Biochemist: What is the target?

Structural biologist: It is SdhE, an FAD assembly factor from Alphaproteobacteria. The site is largely helical and combines basic side chains with exposed leucine and tyrosine.

Biochemist: The target sequence is: MTEPIELKRKRLLYRSKYCGNKEMDLILGTFAERNLETLSELQLNRYDELIRTPDLDLYDWIIGRKPVPPEFDHDVMKLLQAFKFYVERSESY

Our starting nanobody, numbered sequentially rather than by an antibody scheme, is: QVQLVESGGGLVQAGGSLRLSCAASGRTSLIDLVGWFRQAPGKEREFVAVVNWKGGITDYAHSVKGRFTISRDNAKNTVYLQMNSLKPEDTAVYYCAVVLDVKYDPPTVYWGQGTQVTVSS

Here is the predicted structure of the unmutated complex.
Amino acid sequence: MTEPIELKRKRLLYRSKYCGNKEMDLILGTFAERNLETLSELQLNRYDELIRTPDLDLYDWIIGRKPVPPEFDHDVMKLLQAFKFYVERSESY
Amino acid sequence: QVQLVESGGGLVQAGGSLRLSCAASGRTSLIDLVGWFRQAPGKEREFVAVVNWKGGITDYAHSVKGRFTISRDNAKNTVYLQMNSLKPEDTAVYYCAVVLDVKYDPPTVYWGQGTQVTVSS
Repeated sequence: MTEPIELKRKRLLYRSKYCGNKEMDLILGTFAERNLETLSELQLNRYDELIRTPDLDLYDWIIGRKPVPPEFDHDVMKLLQAFKFYVERSESY
Repeated sequence: QVQLVESGGGLVQAGGSLRLSCAASGRTSLIDLVGWFRQAPGKEREFVAVVNWKGGITDYAHSVKGRFTISRDNAKNTVYLQMNSLKPEDTAVYYCAVVLDVKYDPPTVYWGQGTQVTVSS
């Protein structure tokens, strides 16, 4: 029951844009639009696991309010943390 | 569990049209995405089209854009693939696939058995 990578990308894009929290929708939705097409399948799986965590924990890890748990402190988390800088600049408009 | 039944395949001359159907039954309320894939003899299965179940967002493989349209009928739990301007290279077994995505659980994928489309020149 292996999910095809093309379906996985579209599912994750939709989930990122409509996660139910407006601030997280913006952060994750914009990240997904710019990055999911180029992520490897391993990276897509890592992203999938992250967005299944509670939104408040994920937000706090991305912005640095809480330390990232070791199991999630991987390359995709680092991409998200770097990306939050871009989103924060956009919001200052 | 979700069961999928494809139909609508057949033999058609180049330039013709077919409409494929994928009827879903069972736990259909959990369906997140429905996609169409195809596999020609001796080739890898390739992506054709996808629609998200609730929002209607679609995407297509470059080779079928402008010729194929994916759509859905929520009342019938059915997804369609309208195939126009068919070419011999569209000849393949067409499969539908659904992804069930339940929060906090890994996604589950179900496949149909496939329907043959043959386009003669």

How do they meet?

Structural biologist: All structures and outcomes here are computed, not measured. The binder's CDR1 lies against target Leu7, Lys10 and Arg11, CDR2 reaches Tyr14, and CDR3 faces Arg15 and Arg52.

Biochemist: Does p.Asp59Ser in the binder favour or disfavour binding?

Structural biologist: It is predicted to do neither, so we keep the starting design. In CDR2, serine still touches target Lys10 but loses aspartate's salt bridge, which apparently contributes little.

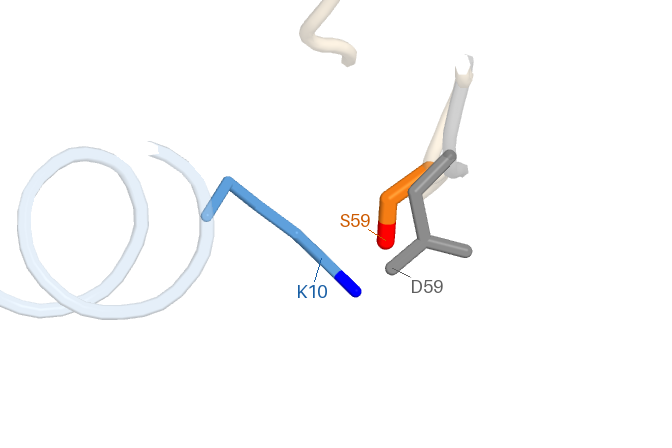
p.Asp59Ser beside target Lys10, with the old side chain gray, the new one orange and the target blue. In every panel, a dashed line is a polar contact in that particular model; the description keeps to bonds found in a majority of the models.

Biochemist: True or false: p.Gly55Tyr with p.Ile57Gln would boost affinity.

Structural biologist: True, predicted affinity goes up, and this becomes the working design. In CDR2, Gly55 only grazes target Tyr14, whereas Tyr55 rests against target Tyr18. Gln57 keeps isoleucine's Tyr14 contact and hydrogen-bonds to Tyr18, while binder Leu33 also reaches Tyr14. Covering these aromatic rings probably helps, though neither substitution can be credited alone.

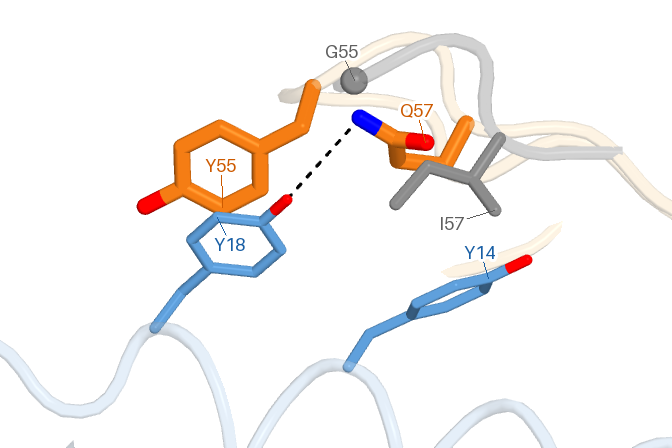
p.Gly55Tyr and p.Ile57Gln with target Tyr14 and Tyr18.

Biochemist: Tell me what p.Leu33Arg, p.Val102Ile and p.Val109Ile together do to affinity.

Structural biologist: They lower predicted affinity sharply, and we drop them. No reliable binding arrangement emerges, so the new contacts are unknown. Originally, Val102 makes a backbone hydrogen bond to target Arg52, Val109 touches target Glu3, and Leu33 meets target Lys10, Arg11 and Tyr14. Arginine among those positive charges is a plausible culprit.

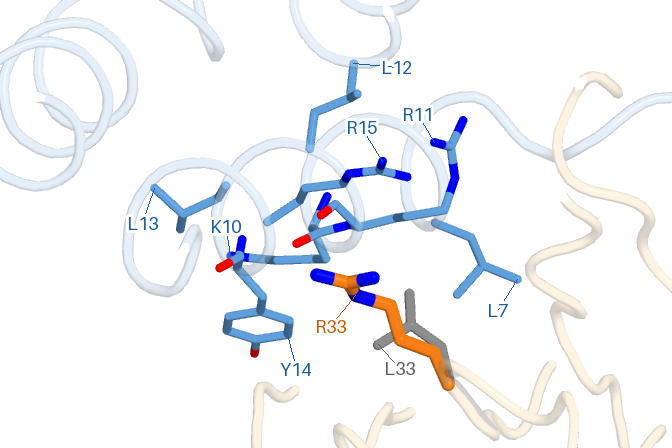
p.Leu33Arg laid onto the earlier pose, near target Leu7, Lys10, Arg11 and Tyr14.

Biochemist: Is p.Asp101Ser likely to be harmful?

Structural biologist: No, it is predicted to be beneficial, and we carry it forward. This CDR3 position trades salt bridges with target Arg15 and Arg52 for a hydrogen bond to Arg15. Binder Val102 and Asp105 lose their backbone bonds to Arg52, but binder Pro106 settles against it. Binder Lys103 gains a salt bridge with target Asp55 and a hydrogen bond to target Ile51's backbone. The smaller residue may let the loop seat better.

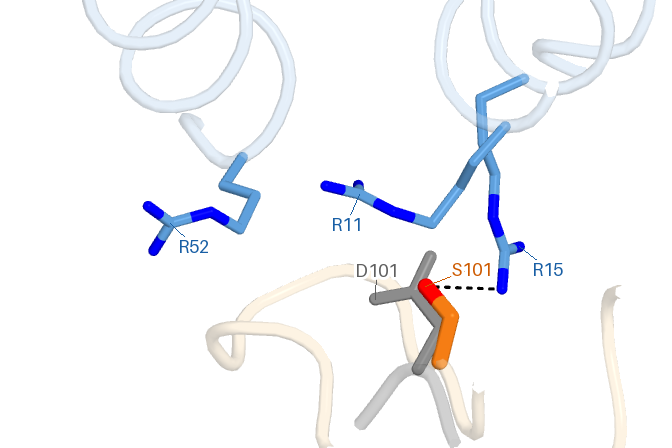
p.Asp101Ser with target Arg11, Arg15 and Arg52.

Biochemist: Do p.Asp32Asn, p.Leu33Asn and p.Tyr55Phe together favour binding?

Structural biologist: They strongly disfavour it in the prediction, so the working design stands. Asn32 leans further onto target Arg11, and Phe55 retains target Tyr18. Asn33, however, exchanges packing against target Lys10, Arg11 and Tyr14 for a hydrogen bond to target Leu7's backbone. Losing that nonpolar cover may be the main cost.

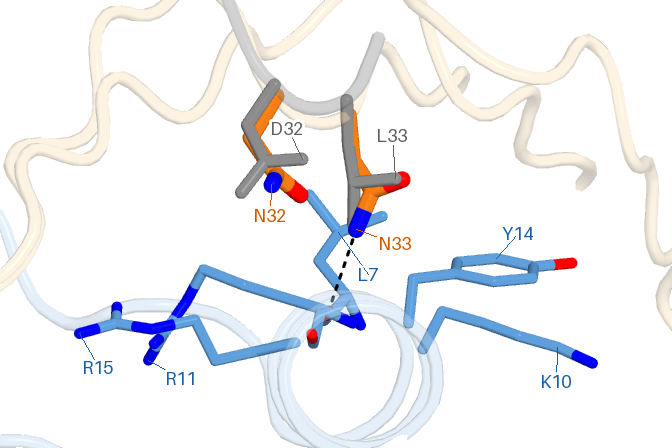
p.Leu33Asn and p.Asp32Asn with target Leu7, Lys10, Arg11, Tyr14 and Arg15.

Biochemist: True or false: p.Gln57Ser would raise affinity.

Structural biologist: False; predicted affinity stays about level, and we keep glutamine. Both residues lie against target Tyr14, and serine adds a hydrogen bond to it without evident benefit.

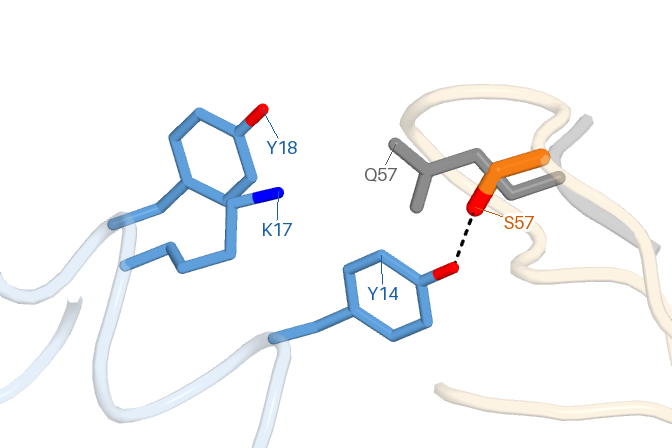
p.Gln57Ser with target Tyr14, Lys17 and Tyr18.

Biochemist: What do p.Asn52Asp and p.Val99Pro do to affinity?

Structural biologist: They lower it greatly in the model, so neither stays. Asp52 in CDR2 still meets target Tyr14, and Pro99 in CDR3 touches target Arg11 as well as Leu7. However, binder Leu33 and Gln57 lose Tyr14, and binder Val50 loses Leu7. Despite some new contacts elsewhere, proline's constrained backbone or the added charge may disturb the central packing.

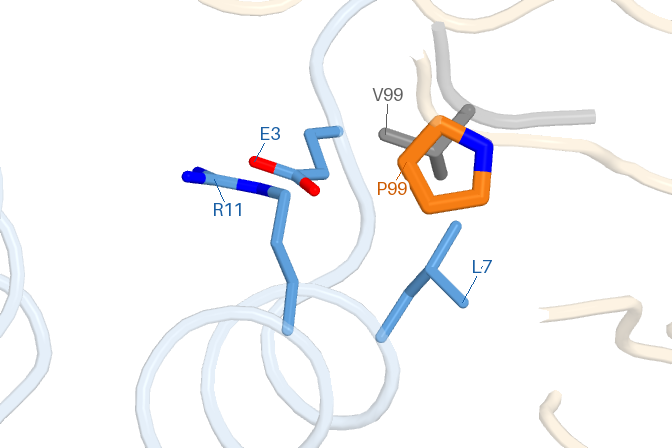
p.Val99Pro with target Glu3, Leu7 and Arg11.

Biochemist: Is p.Asp32Glu likely to harm binding?

Structural biologist: No, it is expected to be neutral, and aspartate stays. Asp32 only brushes target Arg11 and Arg15, while the longer glutamate lies against the first and salt-bridges the second. Binder Lys103 loses its bond to target Ile51, perhaps offsetting the gain.

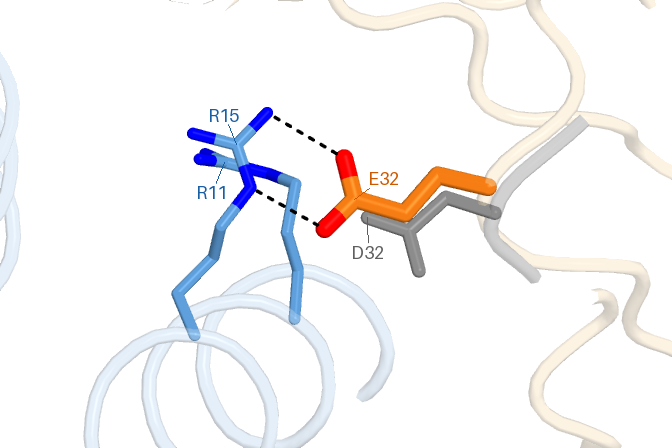
p.Asp32Glu with target Arg11 and Arg15.

Biochemist: Comment on whether p.Asn52Gln, p.Tyr55Pro and p.Asp105Gly favour binding.

Structural biologist: This mutant is predicted to bind less well, and we set it aside. Gln52 adds target Lys10 to its Tyr14 contact, and position 105 hardly touches target Arg52 either way. Pro55 leaves target Tyr18 for Tyr14, which binder Leu33 and Gln57 no longer reach. Poorer coverage of the tyrosines could explain it.

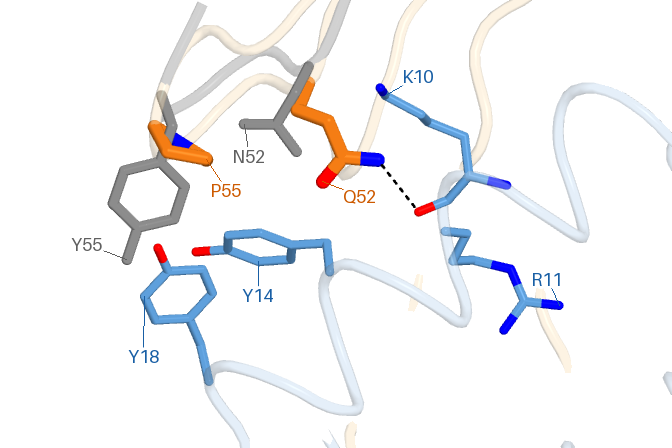
p.Asn52Gln and p.Tyr55Pro with target Lys10, Arg11, Tyr14 and Tyr18.

Biochemist: True or false: p.Val102Thr would boost affinity.

Structural biologist: True, computed affinity goes up, and Thr102 joins the working design. Threonine is similar in size and more polar, but both residues merely skim target Arg15, so the contacts don't explain the gain.

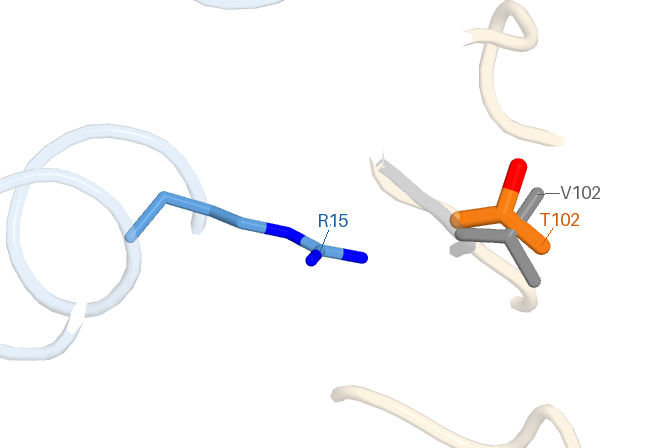
p.Val102Thr beside target Arg15.

Biochemist: Tell me what p.Gln57Ser does in this background.

Structural biologist: It leaves predicted affinity essentially unchanged, so glutamine remains. Here Gln57 touches target Tyr14 and Tyr18, hydrogen-bonding to the latter. Serine keeps only the Tyr14 contact, suggesting that bond is dispensable.

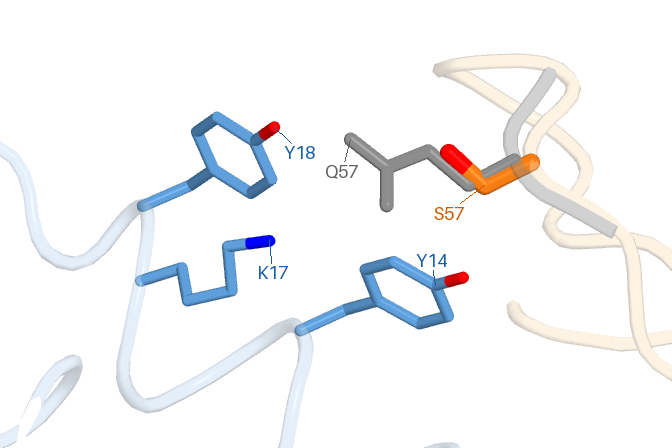
p.Gln57Ser near target Tyr14, Lys17 and Tyr18.

Biochemist: Is combining p.Leu33Val, p.Gln57Ser and p.Val109Thr likely to be harmful?

Structural biologist: No, the prediction is beneficial, and all three are adopted. Val33 retains target Leu7, Lys10 and Arg11 but releases Tyr14, which binder Tyr55 picks up. Ser57 gives up target Tyr18 and hydrogen-bonds to Lys10 and Tyr14. Thr109 loosens its contact with target Glu3, which binder Val99 now meets. Since Ser57 alone is neutral, the gain probably needs at least one companion substitution.

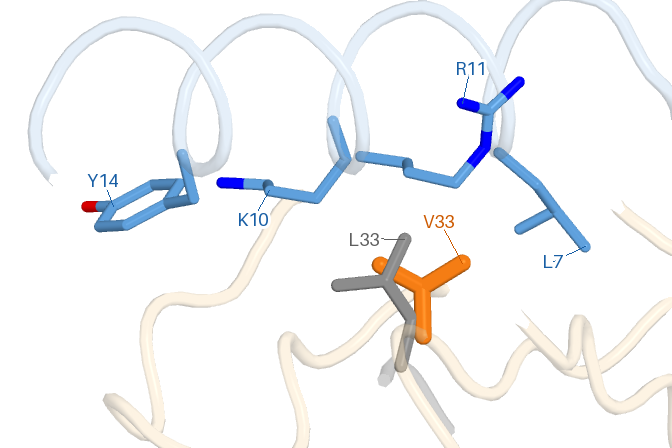
p.Leu33Val with target Leu7, Lys10, Arg11 and Tyr14.

Biochemist: Do p.Val99Phe and p.Thr109Asn favour or disfavour binding?

Structural biologist: They heavily disfavour predicted binding and are discarded. The mutant cannot be placed on the target with confidence. Val99 fits against target Glu3 and Leu7, while Thr109 scarcely touches the target's amino terminus, so I suspect crowding by phenylalanine.

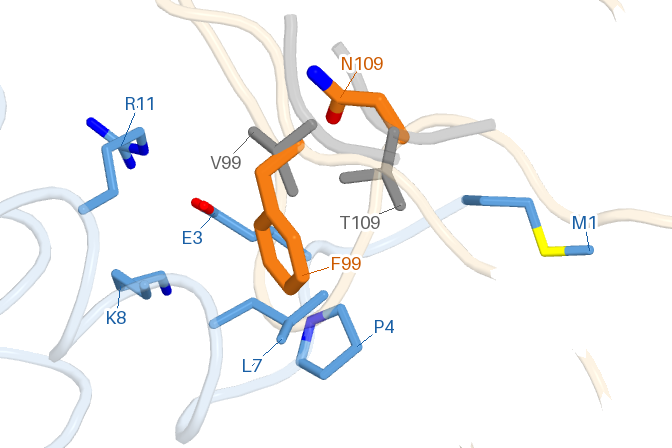
p.Val99Phe and p.Thr109Asn laid onto the earlier pose, near target Met1, Glu3, Pro4 and Leu7.

Biochemist: True or false: p.Ser101Tyr would increase affinity.

Structural biologist: False; modelled affinity falls steeply, so serine stays. Ser101 hydrogen-bonds to target Arg15 through both backbone and side chain. Tyrosine replaces those bonds with packing against target Arg11, Arg15 and Arg52, and binder Lys103 takes over from Pro106 against Arg52. The ring seems too bulky to preserve the loop's fit.

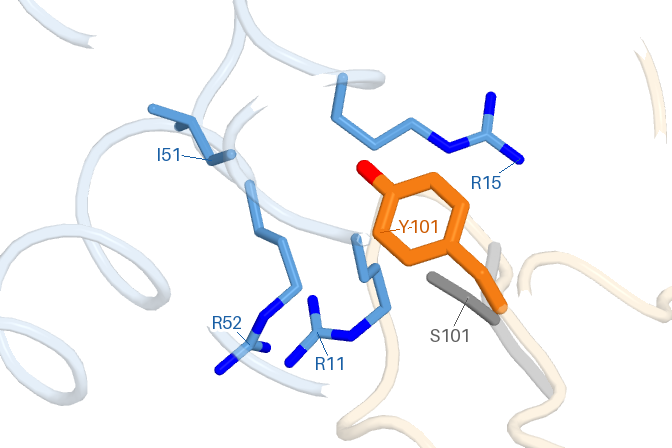
p.Ser101Tyr with target Arg11, Arg15, Ile51 and Arg52.

Biochemist: What does p.Pro106Asp do to affinity?

Structural biologist: It lowers predicted affinity, and we retain proline. Aspartate forms a salt bridge with target Arg52 where proline simply rests against it. Proline's packing, or its stiffening of CDR3, appears more valuable than the charge pair.

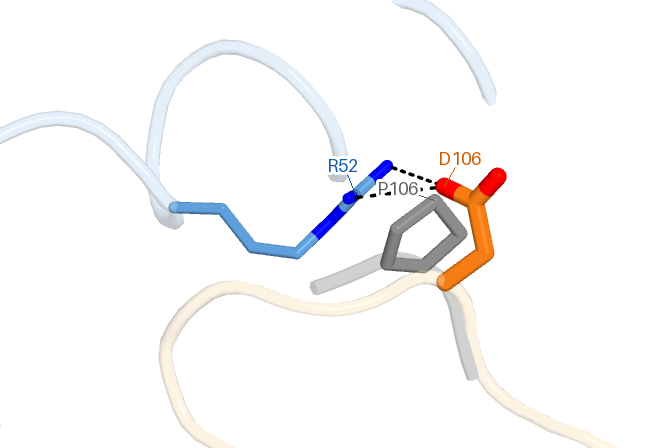
p.Pro106Asp beside target Arg52.

Biochemist: Are p.Tyr104Phe, p.Pro106Ser and p.Pro107Arg likely to be harmful together?

Structural biologist: Yes, they are predicted to be very harmful, and none is kept. The original residues contact target Pro54, Arg52 and Arg11 respectively, but the mutant yields no trustworthy complex. Removing both prolines may slacken CDR3, and target Arg11 may repel the new arginine.

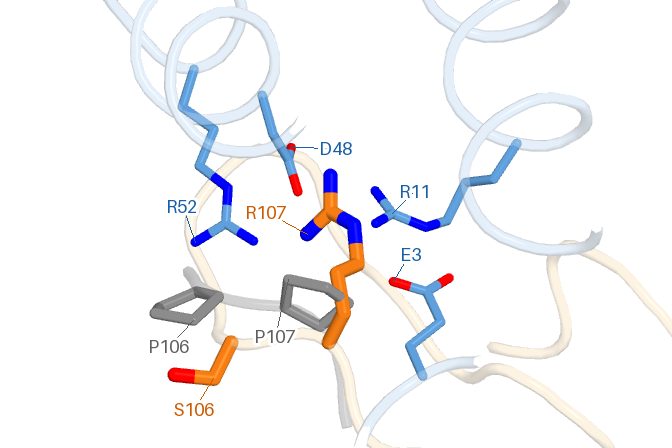
p.Pro107Arg and p.Pro106Ser laid onto the earlier pose, near target Glu3, Arg11, Asp48 and Arg52.

Biochemist: Which design comes out best overall?

Structural biologist: The working design carrying p.Leu33Val, p.Gly55Tyr, p.Ile57Ser, p.Asp101Ser, p.Val102Thr and p.Val109Thr. It is predicted to bind far better than the start, with a confidently modelled interface.

Its sequence is: QVQLVESGGGLVQAGGSLRLSCAASGRTSLIDVVGWFRQAPGKEREFVAVVNWKYGSTDYAHSVKGRFTISRDNAKNTVYLQMNSLKPEDTAVYYCAVVLSTKYDPPTTYWGQGTQVTVSS

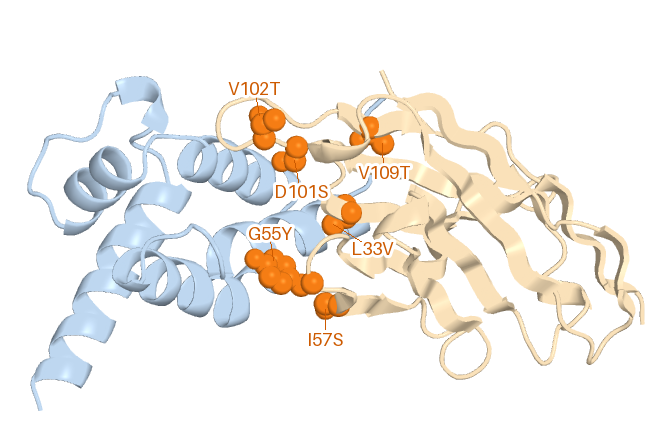
The final complex, with the target pale blue, the binder pale orange and side chains that differ from the start as orange spheres.

Biochemist: So what does this target want from a binder?

Structural biologist: The predictions favour compact nonpolar side chains around target Leu7, Lys10 and Arg11, supplied by binder Val33, Val50 and Val99. Framework aromatics Phe37, Phe47 and Trp111 cover the target's amino-terminal end. In CDR2, they favour aromatic Tyr55 and a polar residue at 57 against target Tyr14 and Tyr18.

In CDR3, they favour small Ser101 bonding to target Arg15, threonine at 102, Lys103 pairing with target Asp55, and prolines at 106 and 107 against target Arg52 and Arg11.

They argue against tyrosine at binder position 101 and aspartate at 106. Arginine or asparagine at 33 and proline or phenylalanine at 99 also look risky, though that evidence comes only from combined substitutions. Basic as this site is, the predictions reward close packing and well-placed hydrogen bonds more than additional acidic side chains.